Antibody variants against an Archangiaceae DUF6881 domain-containing protein

The target is a DUF6881 domain-containing protein from Archangiaceae: MRYSAVRWLHPGQDFPVLLLSEHDDAGWEQRKVDVYRDGRVGFADAQEAHETQLACVRIPGLDDVAKEMAFDPTVLTREEFEHHWARRKSGGTDYWKSVLRSHGRTPGP

The starting antibody Fv, numbered sequentially along each chain, is: VH: QVQLVQSGAEVKKPGASVKVSCKAFGYTFEYSIIHWVRQAPGQGLEWVGWIDAAYGDTRYAQKFQGRVTMTRDTSISTAYMELSRLRSDDTAVYYCARLLVFDPSEFLDYWGQGTMVTVSS VL: DIQMTQSPSSVSASVGDRVTIACQASQSIFKYLNWYQQRPGKAPQLLIYKASSLESGVPSRFSGSGSGTDFTLTINSLQPEDFATYYCQQFTRTTATFGGGTKLEIK

In silico complex, binder last:
Amino acid sequence: MRYSAVRWLHPGQDFPVLLLSEHDDAGWEQRKVDVYRDGRVGFADAQEAHETQLACVRIPGLDDVAKEMAFDPTVLTREEFEHHWARRKSGGTDYWKSVLRSHGRTPGP
Amino acid sequence: QVQLVQSGAEVKKPGASVKVSCKAFGYTFEYSIIHWVRQAPGQGLEWVGWIDAAYGDTRYAQKFQGRVTMTRDTSISTAYMELSRLRSDDTAVYYCARLLVFDPSEFLDYWGQGTMVTVSS
Amino acid sequence: DIQMTQSPSSVSASVGDRVTIACQASQSIFKYLNWYQQRPGKAPQLLIYKASSLESGVPSRFSGSGSGTDFTLTINSLQPEDFATYYCQQFTRTTATFGGGTKLEIK
Repeated sequence: MRYSAVRWLHPGQDFPVLLLSEHDDAGWEQRKVDVYRDGRVGFADAQEAHETQLACVRIPGLDDVAKEMAFDPTVLTREEFEHHWARRKSGGTDYWKSVLRSHGRTPGP
Repeated sequence: QVQLVQSGAEVKKPGASVKVSCKAFGYTFEYSIIHWVRQAPGQGLEWVGWIDAAYGDTRYAQKFQGRVTMTRDTSISTAYMELSRLRSDDTAVYYCARLLVFDPSEFLDYWGQGTMVTVSS
Repeated sequence: DIQMTQSPSSVSASVGDRVTIACQASQSIFKYLNWYQQRPGKAPQLLIYKASSLESGVPSRFSGSGSGTDFTLTINSLQPEDFATYYCQQFTRTTATFGGGTKLEIK
């Protein structure tokens, strides 16, 4: 399992700005939390999906993702990801605005 | 410029196989999923399947399972679709189309020109 | 698998008209719905992705809306080049499905 936080660098309000993911060793996404600029979240795993979906294809390794100017990946620990996952149903709270700030994303209106 | 260029038209007899190629230009081929979509004369679009250019993973529509094989050659940035045991209702234009793996929105932004495959006795 | 039902199958309209095309999924697909335009004898072209985002170069008279199972493509003030066939498409759960298409014809 690998865990990542990917900043998605775009000016819009209708797409997530921070992508938190768990992938298996083959690159298949197992769980995700998408964080929007206003602190709303989408989440998904094999059993449920809310305001997003699991990737339909394998995702390249973070070194390849980092080559794209629109994406800025960092590694998460399992503990960091589990902490975010546990709060997936509390979208729009101060917690998620704090998460955005810790990843260098200023929360928007 | 991003472009997908497909092989030329094919005429086949029932029971034969056809292999259509799709060569990518203007981007890193390995960062794409190549979808194959067909369209019978006067009909709508029908999804055949996809291949991951980097890993070689495939998914096929249930209708084509067991008759379609998708492959790629990364050294020449080319995807292939082979359809076997052809029958007359396989007569269609076959398109390849690109999904860029980095975009989470997962859409088909560039399409090949299409390859007409005619199956007749 | 997710079935996509598109309506109407055809529509006749005049230049300047407003046209609405509907697409319904058999299960929720959130906003993972794309629209393609196909002119006669041409390959399809991406028009709208993720329900409502316009592809680069697409005129603002096109708009998409919807989430879940019910989606709409709207064309305001039809132009001569808009007479084509329109397809919705979903890509969720590793497989794709197209709607049956809507042919937009000049009246």

All structures and binding effects here are computed predictions, not experimental findings.

Might the heavy-chain F102L + light-chain F30R mutant be expected to bind more poorly than the starting sequence? Yes, far poorer binding is expected, and the start remains the parent sequence. There, heavy-chain Phe102 in CDR-H3 lies against target Pro60, Asp64, Val65, Glu68 and Phe71, while light-chain Phe30 in CDR-L1 meets target Glu51 and Thr52. The mutant cannot be placed reliably, and neither mutation can be blamed alone.

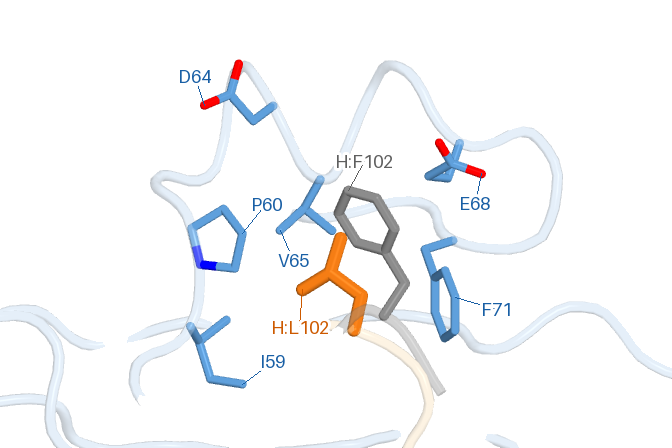
Heavy-chain F102L is laid onto the parent's pose, with the old side chain gray, the new one orange, and target residues including Pro60, Val65 and Phe71 blue. These views use one predicted model apiece and draw its polar contacts as dashes; the text follows the consensus of the predictions, so the two can differ.

Should heavy-chain Y31L be considered a gain-of-binding mutation? Yes, it is predicted to gain binding, and it joins the parent sequence. In CDR-H1, Tyr31 touches and hydrogen-bonds to target Asp64. With leucine the pose shifts, and the side chain settles among target Pro60, Val65, Glu68 and Phe71, a largely nonpolar patch that probably suits it. Heavy-chain Phe102 gives up target Pro60, Asp64 and Glu68, while heavy-chain Thr28 reaches target Lys67 and hydrogen-bonds to Glu68.

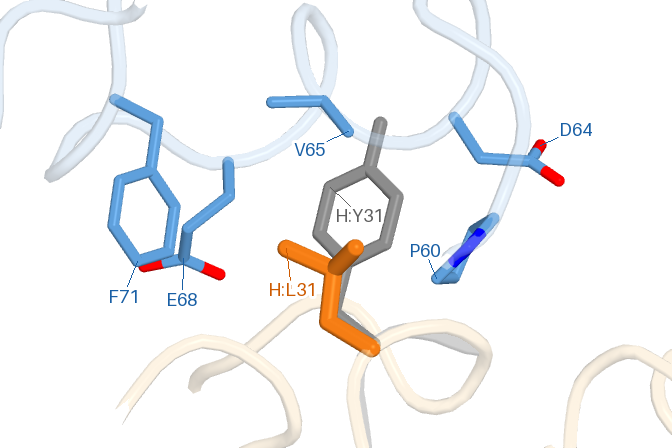
Heavy-chain Y31L is shown near target Pro60, Asp64, Val65 and Phe71, with the old binder laid onto the new pose.

Which binds more tightly, heavy-chain T28R + light-chain F91V or the parent sequence? The parent does, by a wide predicted margin. Heavy-chain Thr28 in CDR-H1 hydrogen-bonds to target Glu68, whereas light-chain Phe91 in CDR-L3 only grazes target Gln53. Arginine might disrupt that bonding and repel target Lys67, but the mutant has no dependable pose and the two effects cannot be separated.

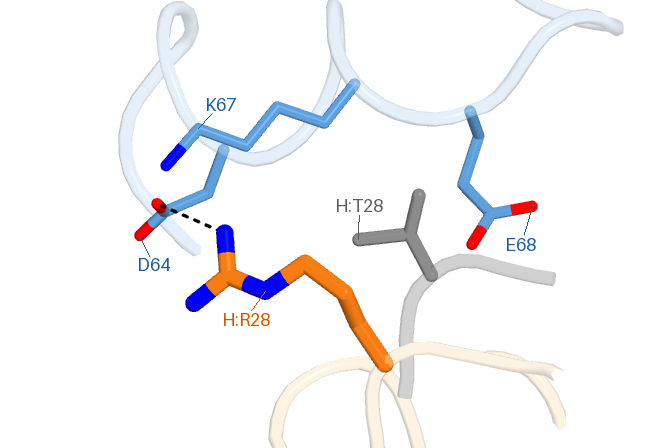
Heavy-chain T28R is shown beside target Asp64, Lys67 and Glu68.

Is heavy-chain Y55N + D57G a downgrade from the parent sequence? Yes, a severe downgrade is predicted. In CDR-H2, Tyr55 rests along target Arg58, Ile59 and Pro60 and hydrogen-bonds to the Ile59 backbone, while heavy-chain Asp57 forms a salt bridge with target Arg58. No trustworthy pose emerges, but removing both the ring and the charge plausibly strips this loop of its grip.

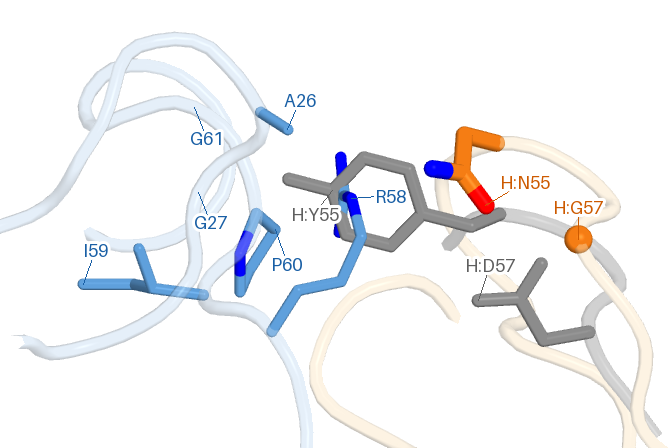
Heavy-chain Y55N + D57G is shown near target Arg58, Ile59 and Pro60.

Does light-chain Y32N gain or lose affinity? It loses predicted affinity and is set aside. Tyr32 in CDR-L1 covers target Thr52 and Gln53 and hydrogen-bonds to their backbone. Asparagine offers only a hydrogen bond to Gln53, which apparently cannot replace the ring's broad contact.

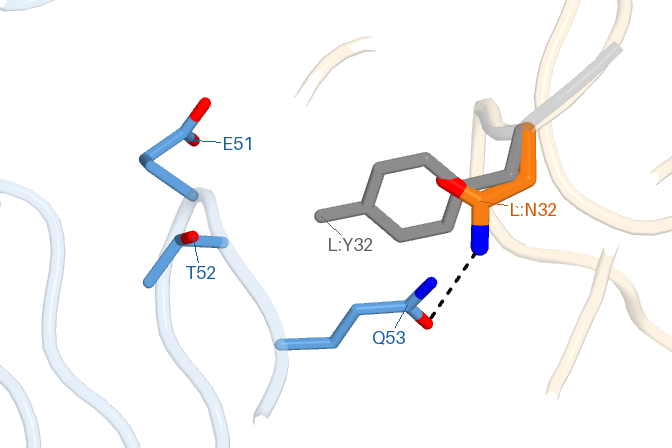
Light-chain Y32N is shown beside target Glu51, Thr52 and Gln53.

Does heavy-chain F102L + F107E make the antibody stick better? Yes, modelled binding improves greatly, and both CDR-H3 mutations enter the parent sequence. Each keeps its predecessor's partners: target Leu19, Ile59, Val65 and Phe71 at position 102, and target Phe15 at position 107. Heavy-chain Val101 loses target Pro60, so the contacts do not explain the gain, and neither mutation earns sole credit. The earlier F102L mutant differs in both its parent and its accompanying mutation.

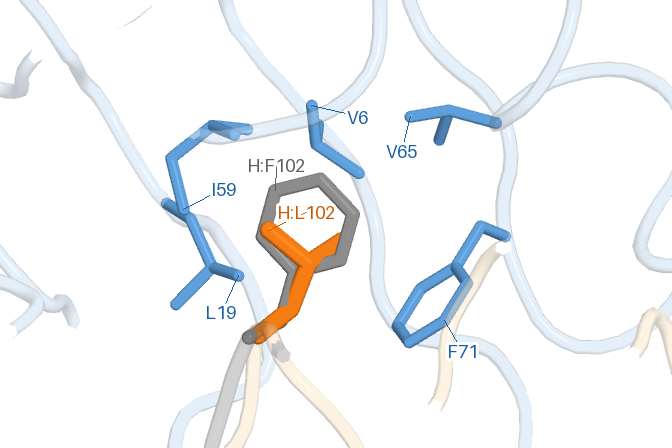
Heavy-chain F102L is shown among target Leu19, Ile59, Val65 and Phe71.

Might light-chain Y32F be expected to bind more poorly? No, predicted binding is similar, and the parent sequence keeps tyrosine. Phenylalanine loses the hydrogen bond to the target Thr52 backbone but still lies against Thr52 and Gln53. This suggests that the ring matters more than its hydroxyl.

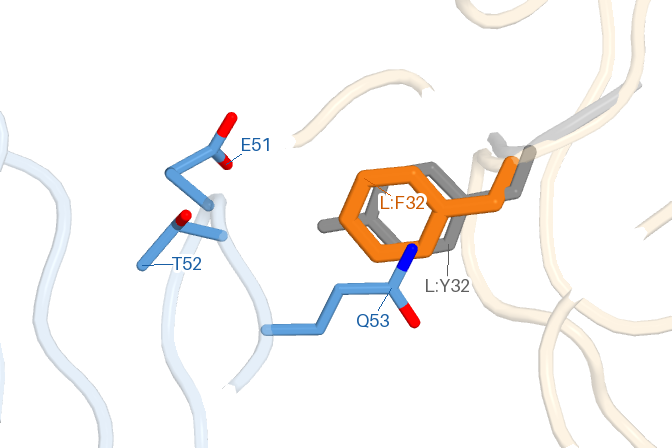
Light-chain Y32F is shown beside target Glu51, Thr52 and Gln53.

Should heavy-chain D103L be considered a gain-of-binding mutation? No, a large loss is predicted. Asp103 in CDR-H3 touches target Trp8 and Phe15, whereas leucine keeps only Trp8. Neighbouring heavy-chain Pro104 gains target Trp8 but loses its backbone hydrogen bond to target Gln53. Despite the aromatic surroundings, a greasier side chain seems to unsettle the loop.

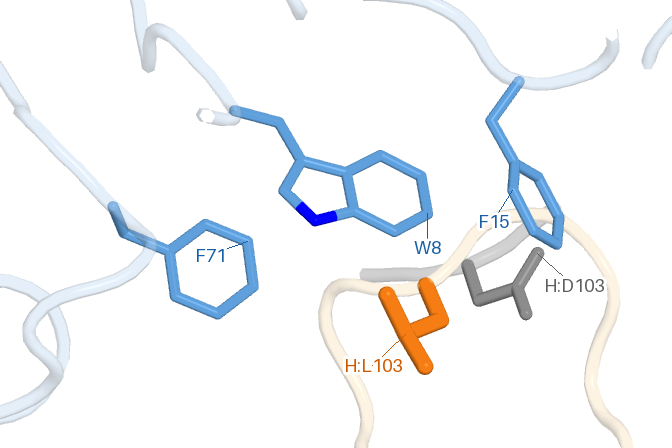
Heavy-chain D103L is shown near target Trp8, Phe15 and Phe71.

Which binds more tightly, heavy-chain D103P or the parent sequence? The parent is predicted to bind far more tightly. Proline keeps target Trp8 and trades Phe15 for Phe71, while heavy-chain Leu100 loses both target Trp8 and Phe71. Removing the charge or constraining the backbone may disturb how CDR-H3 sits.

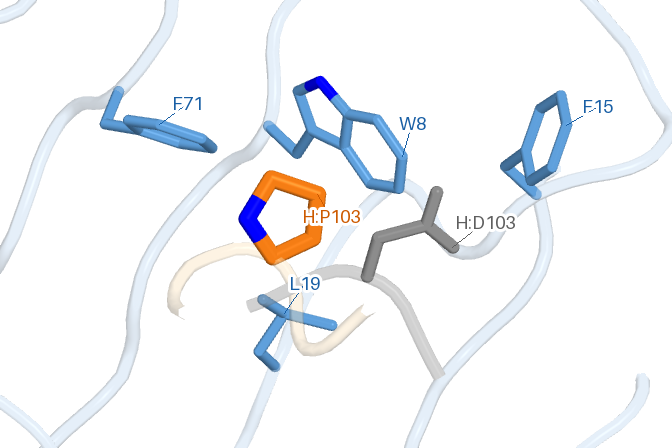
Heavy-chain D103P is shown near target Trp8, Phe15, Leu19 and Phe71.

Should light-chain S53T count as a downgrade? Yes, it is computed to be a large one. Ser53 in CDR-L2 hydrogen-bonds to target Asp14, while threonine touches that residue without the bond. Its extra methyl may turn the hydroxyl away. Some heavy-chain contacts with target Trp8, Phe15 and Glu68 also disappear, so the cost may extend beyond this position.

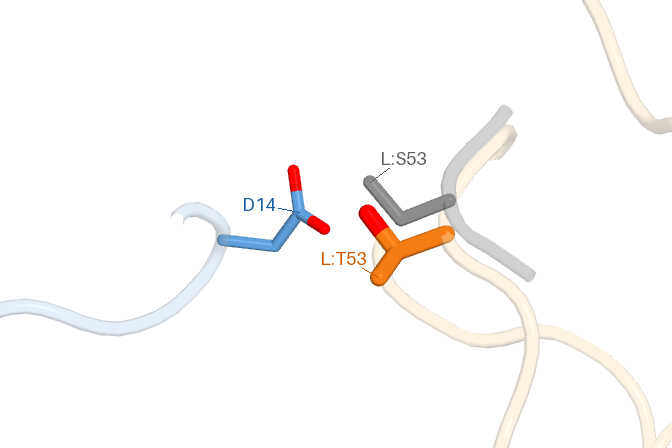
Light-chain S53T is shown beside target Asp14.

Does light-chain Y32N gain or lose affinity in the current parent sequence? It loses a great deal of predicted affinity. Asparagine again replaces the ring's contacts at target Thr52 and Gln53 with a hydrogen bond to Gln53, and heavy-chain Pro104 loses its own bond to that residue. Since phenylalanine is tolerated here, the missing ring is the likely cause.

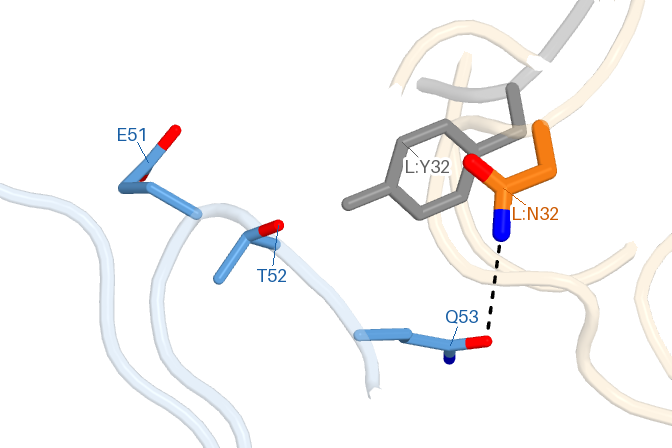
Light-chain Y32N is shown with target Glu51, Thr52 and Gln53.

Does heavy-chain P104L make the antibody stick better? No, modelled binding is worse. Pro104 in CDR-H3 touches target Pro16, and its backbone hydrogen-bonds to target Gln53. Leucine keeps Pro16 and adds target Trp8, but forfeits the bond as contacts elsewhere rearrange. Proline's rigidity may be worth more than the added bulk.

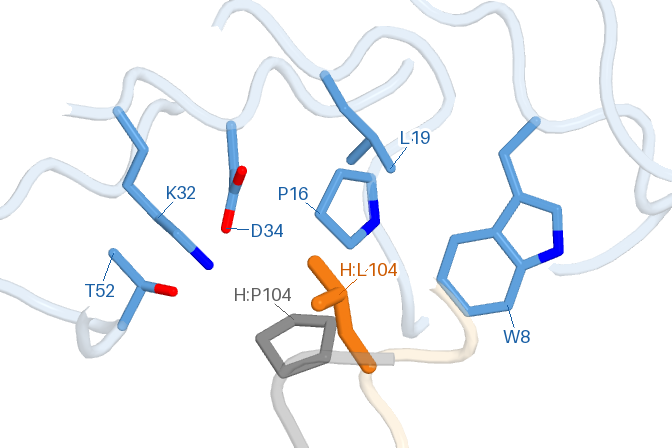
Heavy-chain P104L is shown near target Trp8, Pro16 and Leu19.

Might heavy-chain L100W + L102Y be expected to bind more poorly? Yes, much poorer binding is expected. Both CDR-H3 positions keep their partners, including target Trp8 and Phe71 at position 100, where tryptophan adds target Glu68. However, heavy-chain Asp103, Pro104 and Glu107 lose target Trp8, Pro16 and Phe15, respectively. One or both larger rings may displace the rest of the loop.

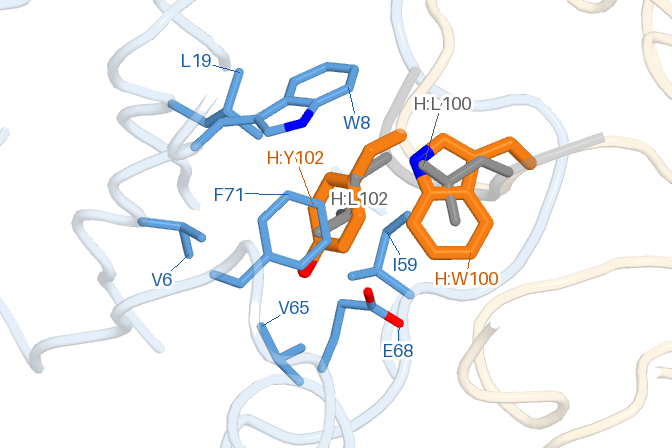
Heavy-chain L100W + L102Y is shown among target Trp8, Leu19, Ile59, Glu68 and Phe71.

Should heavy-chain D103E be considered a gain-of-binding mutation? No, predicted binding falls sharply. Glutamate preserves the charge and the contact with target Trp8 but loses Phe15, and heavy-chain Pro104 no longer bonds to target Gln53. With leucine and proline also faring badly, the position appears to need aspartate's combination of short reach and polarity.

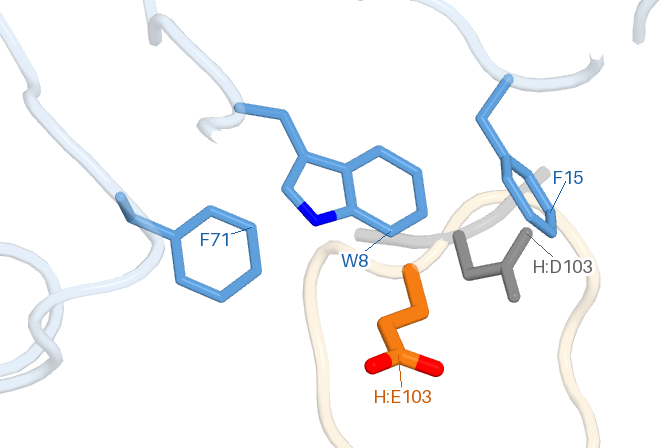
Heavy-chain D103E is shown near target Trp8, Phe15 and Phe71.

Which binds more tightly, heavy-chain E106R or the parent sequence? The mutant is predicted to, and it becomes the parent. Glu106 in CDR-H3 only brushes target Gln53 and Cys56. Arginine lies against both and hydrogen-bonds to the target Leu54 backbone, probably because it is longer and can donate to a carbonyl. Heavy-chain Asp52 also gains target Val57, although heavy-chain Leu100 loses target Trp8 and Phe71, and heavy-chain Leu102 loses target Val65.

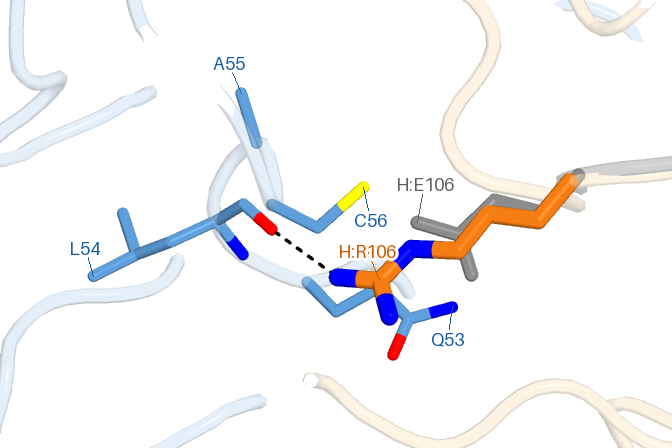
Heavy-chain E106R is shown beside target Gln53, Leu54 and Cys56.

Is heavy-chain R106H + light-chain F30K a downgrade? No, it is predicted to be essentially a lateral move, and the parent sequence stays. Histidine still touches target Gln53 and Cys56 but hydrogen-bonds to Gln53 instead of Leu54. Lysine exchanges phenylalanine's contact with target Glu51 for a bond to the target Ala49 backbone. The mutations could each be neutral or could offset one another.

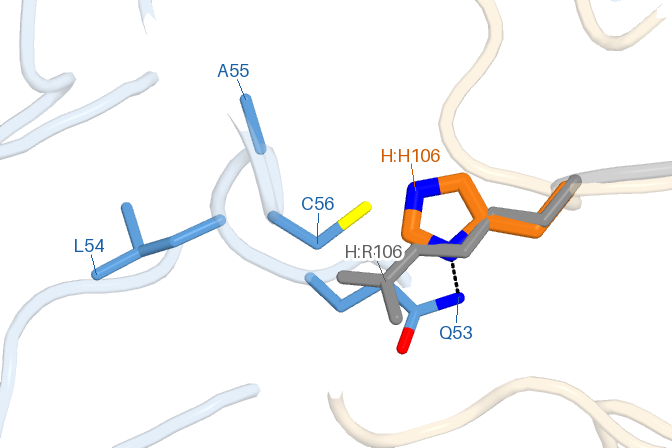
Heavy-chain R106H is shown beside target Gln53, Leu54 and Cys56.

The best design overall carries heavy-chain Y31L + F102L + E106R + F107E, has a confidently modelled interface, and is predicted to bind far better than the start: VH: QVQLVQSGAEVKKPGASVKVSCKAFGYTFELSIIHWVRQAPGQGLEWVGWIDAAYGDTRYAQKFQGRVTMTRDTSISTAYMELSRLRSDDTAVYYCARLLVLDPSRELDYWGQGTMVTVSS VL: DIQMTQSPSSVSASVGDRVTIACQASQSIFKYLNWYQQRPGKAPQLLIYKASSLESGVPSRFSGSGSGTDFTLTINSLQPEDFATYYCQQFTRTTATFGGGTKLEIK

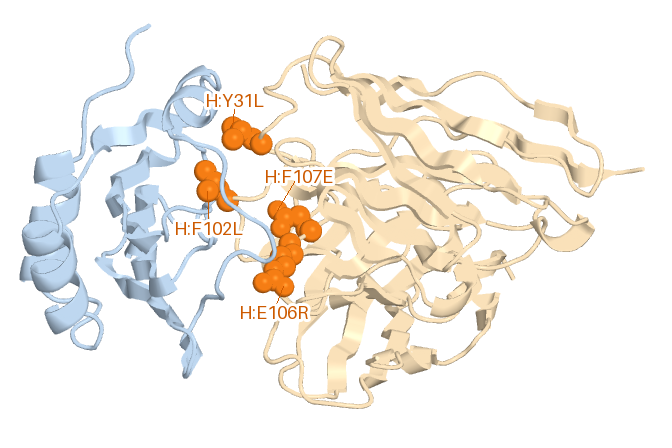
The final complex is shown with the target pale blue, the antibody pale orange, and side chains that differ from the start as orange spheres.

The predictions favor leucines at heavy-chain positions 31 and 102 against the target's nonpolar patch of Leu19, Ile59, Pro60, Val65 and Phe71. Heavy-chain Leu102 is supported only together with heavy-chain Glu107, which meets target Phe15. Along target Thr52 to Cys56, they favor an aromatic ring at light-chain position 32, proline at heavy-chain position 104, and a hydrogen-bond donor such as arginine at heavy-chain position 106.

They also favor keeping heavy-chain Asp103 beside target Trp8, and light-chain Ser53 bonded to target Asp14. Paired mutations suggest preserving heavy-chain Thr28 at target Glu68, and heavy-chain Tyr55 and Asp57 around target Arg58. The changes to avoid are removing the ring at light-chain position 32, enlarging heavy-chain positions 100 and 102 together, and making even conservative swaps at heavy-chain Asp103 or light-chain Ser53.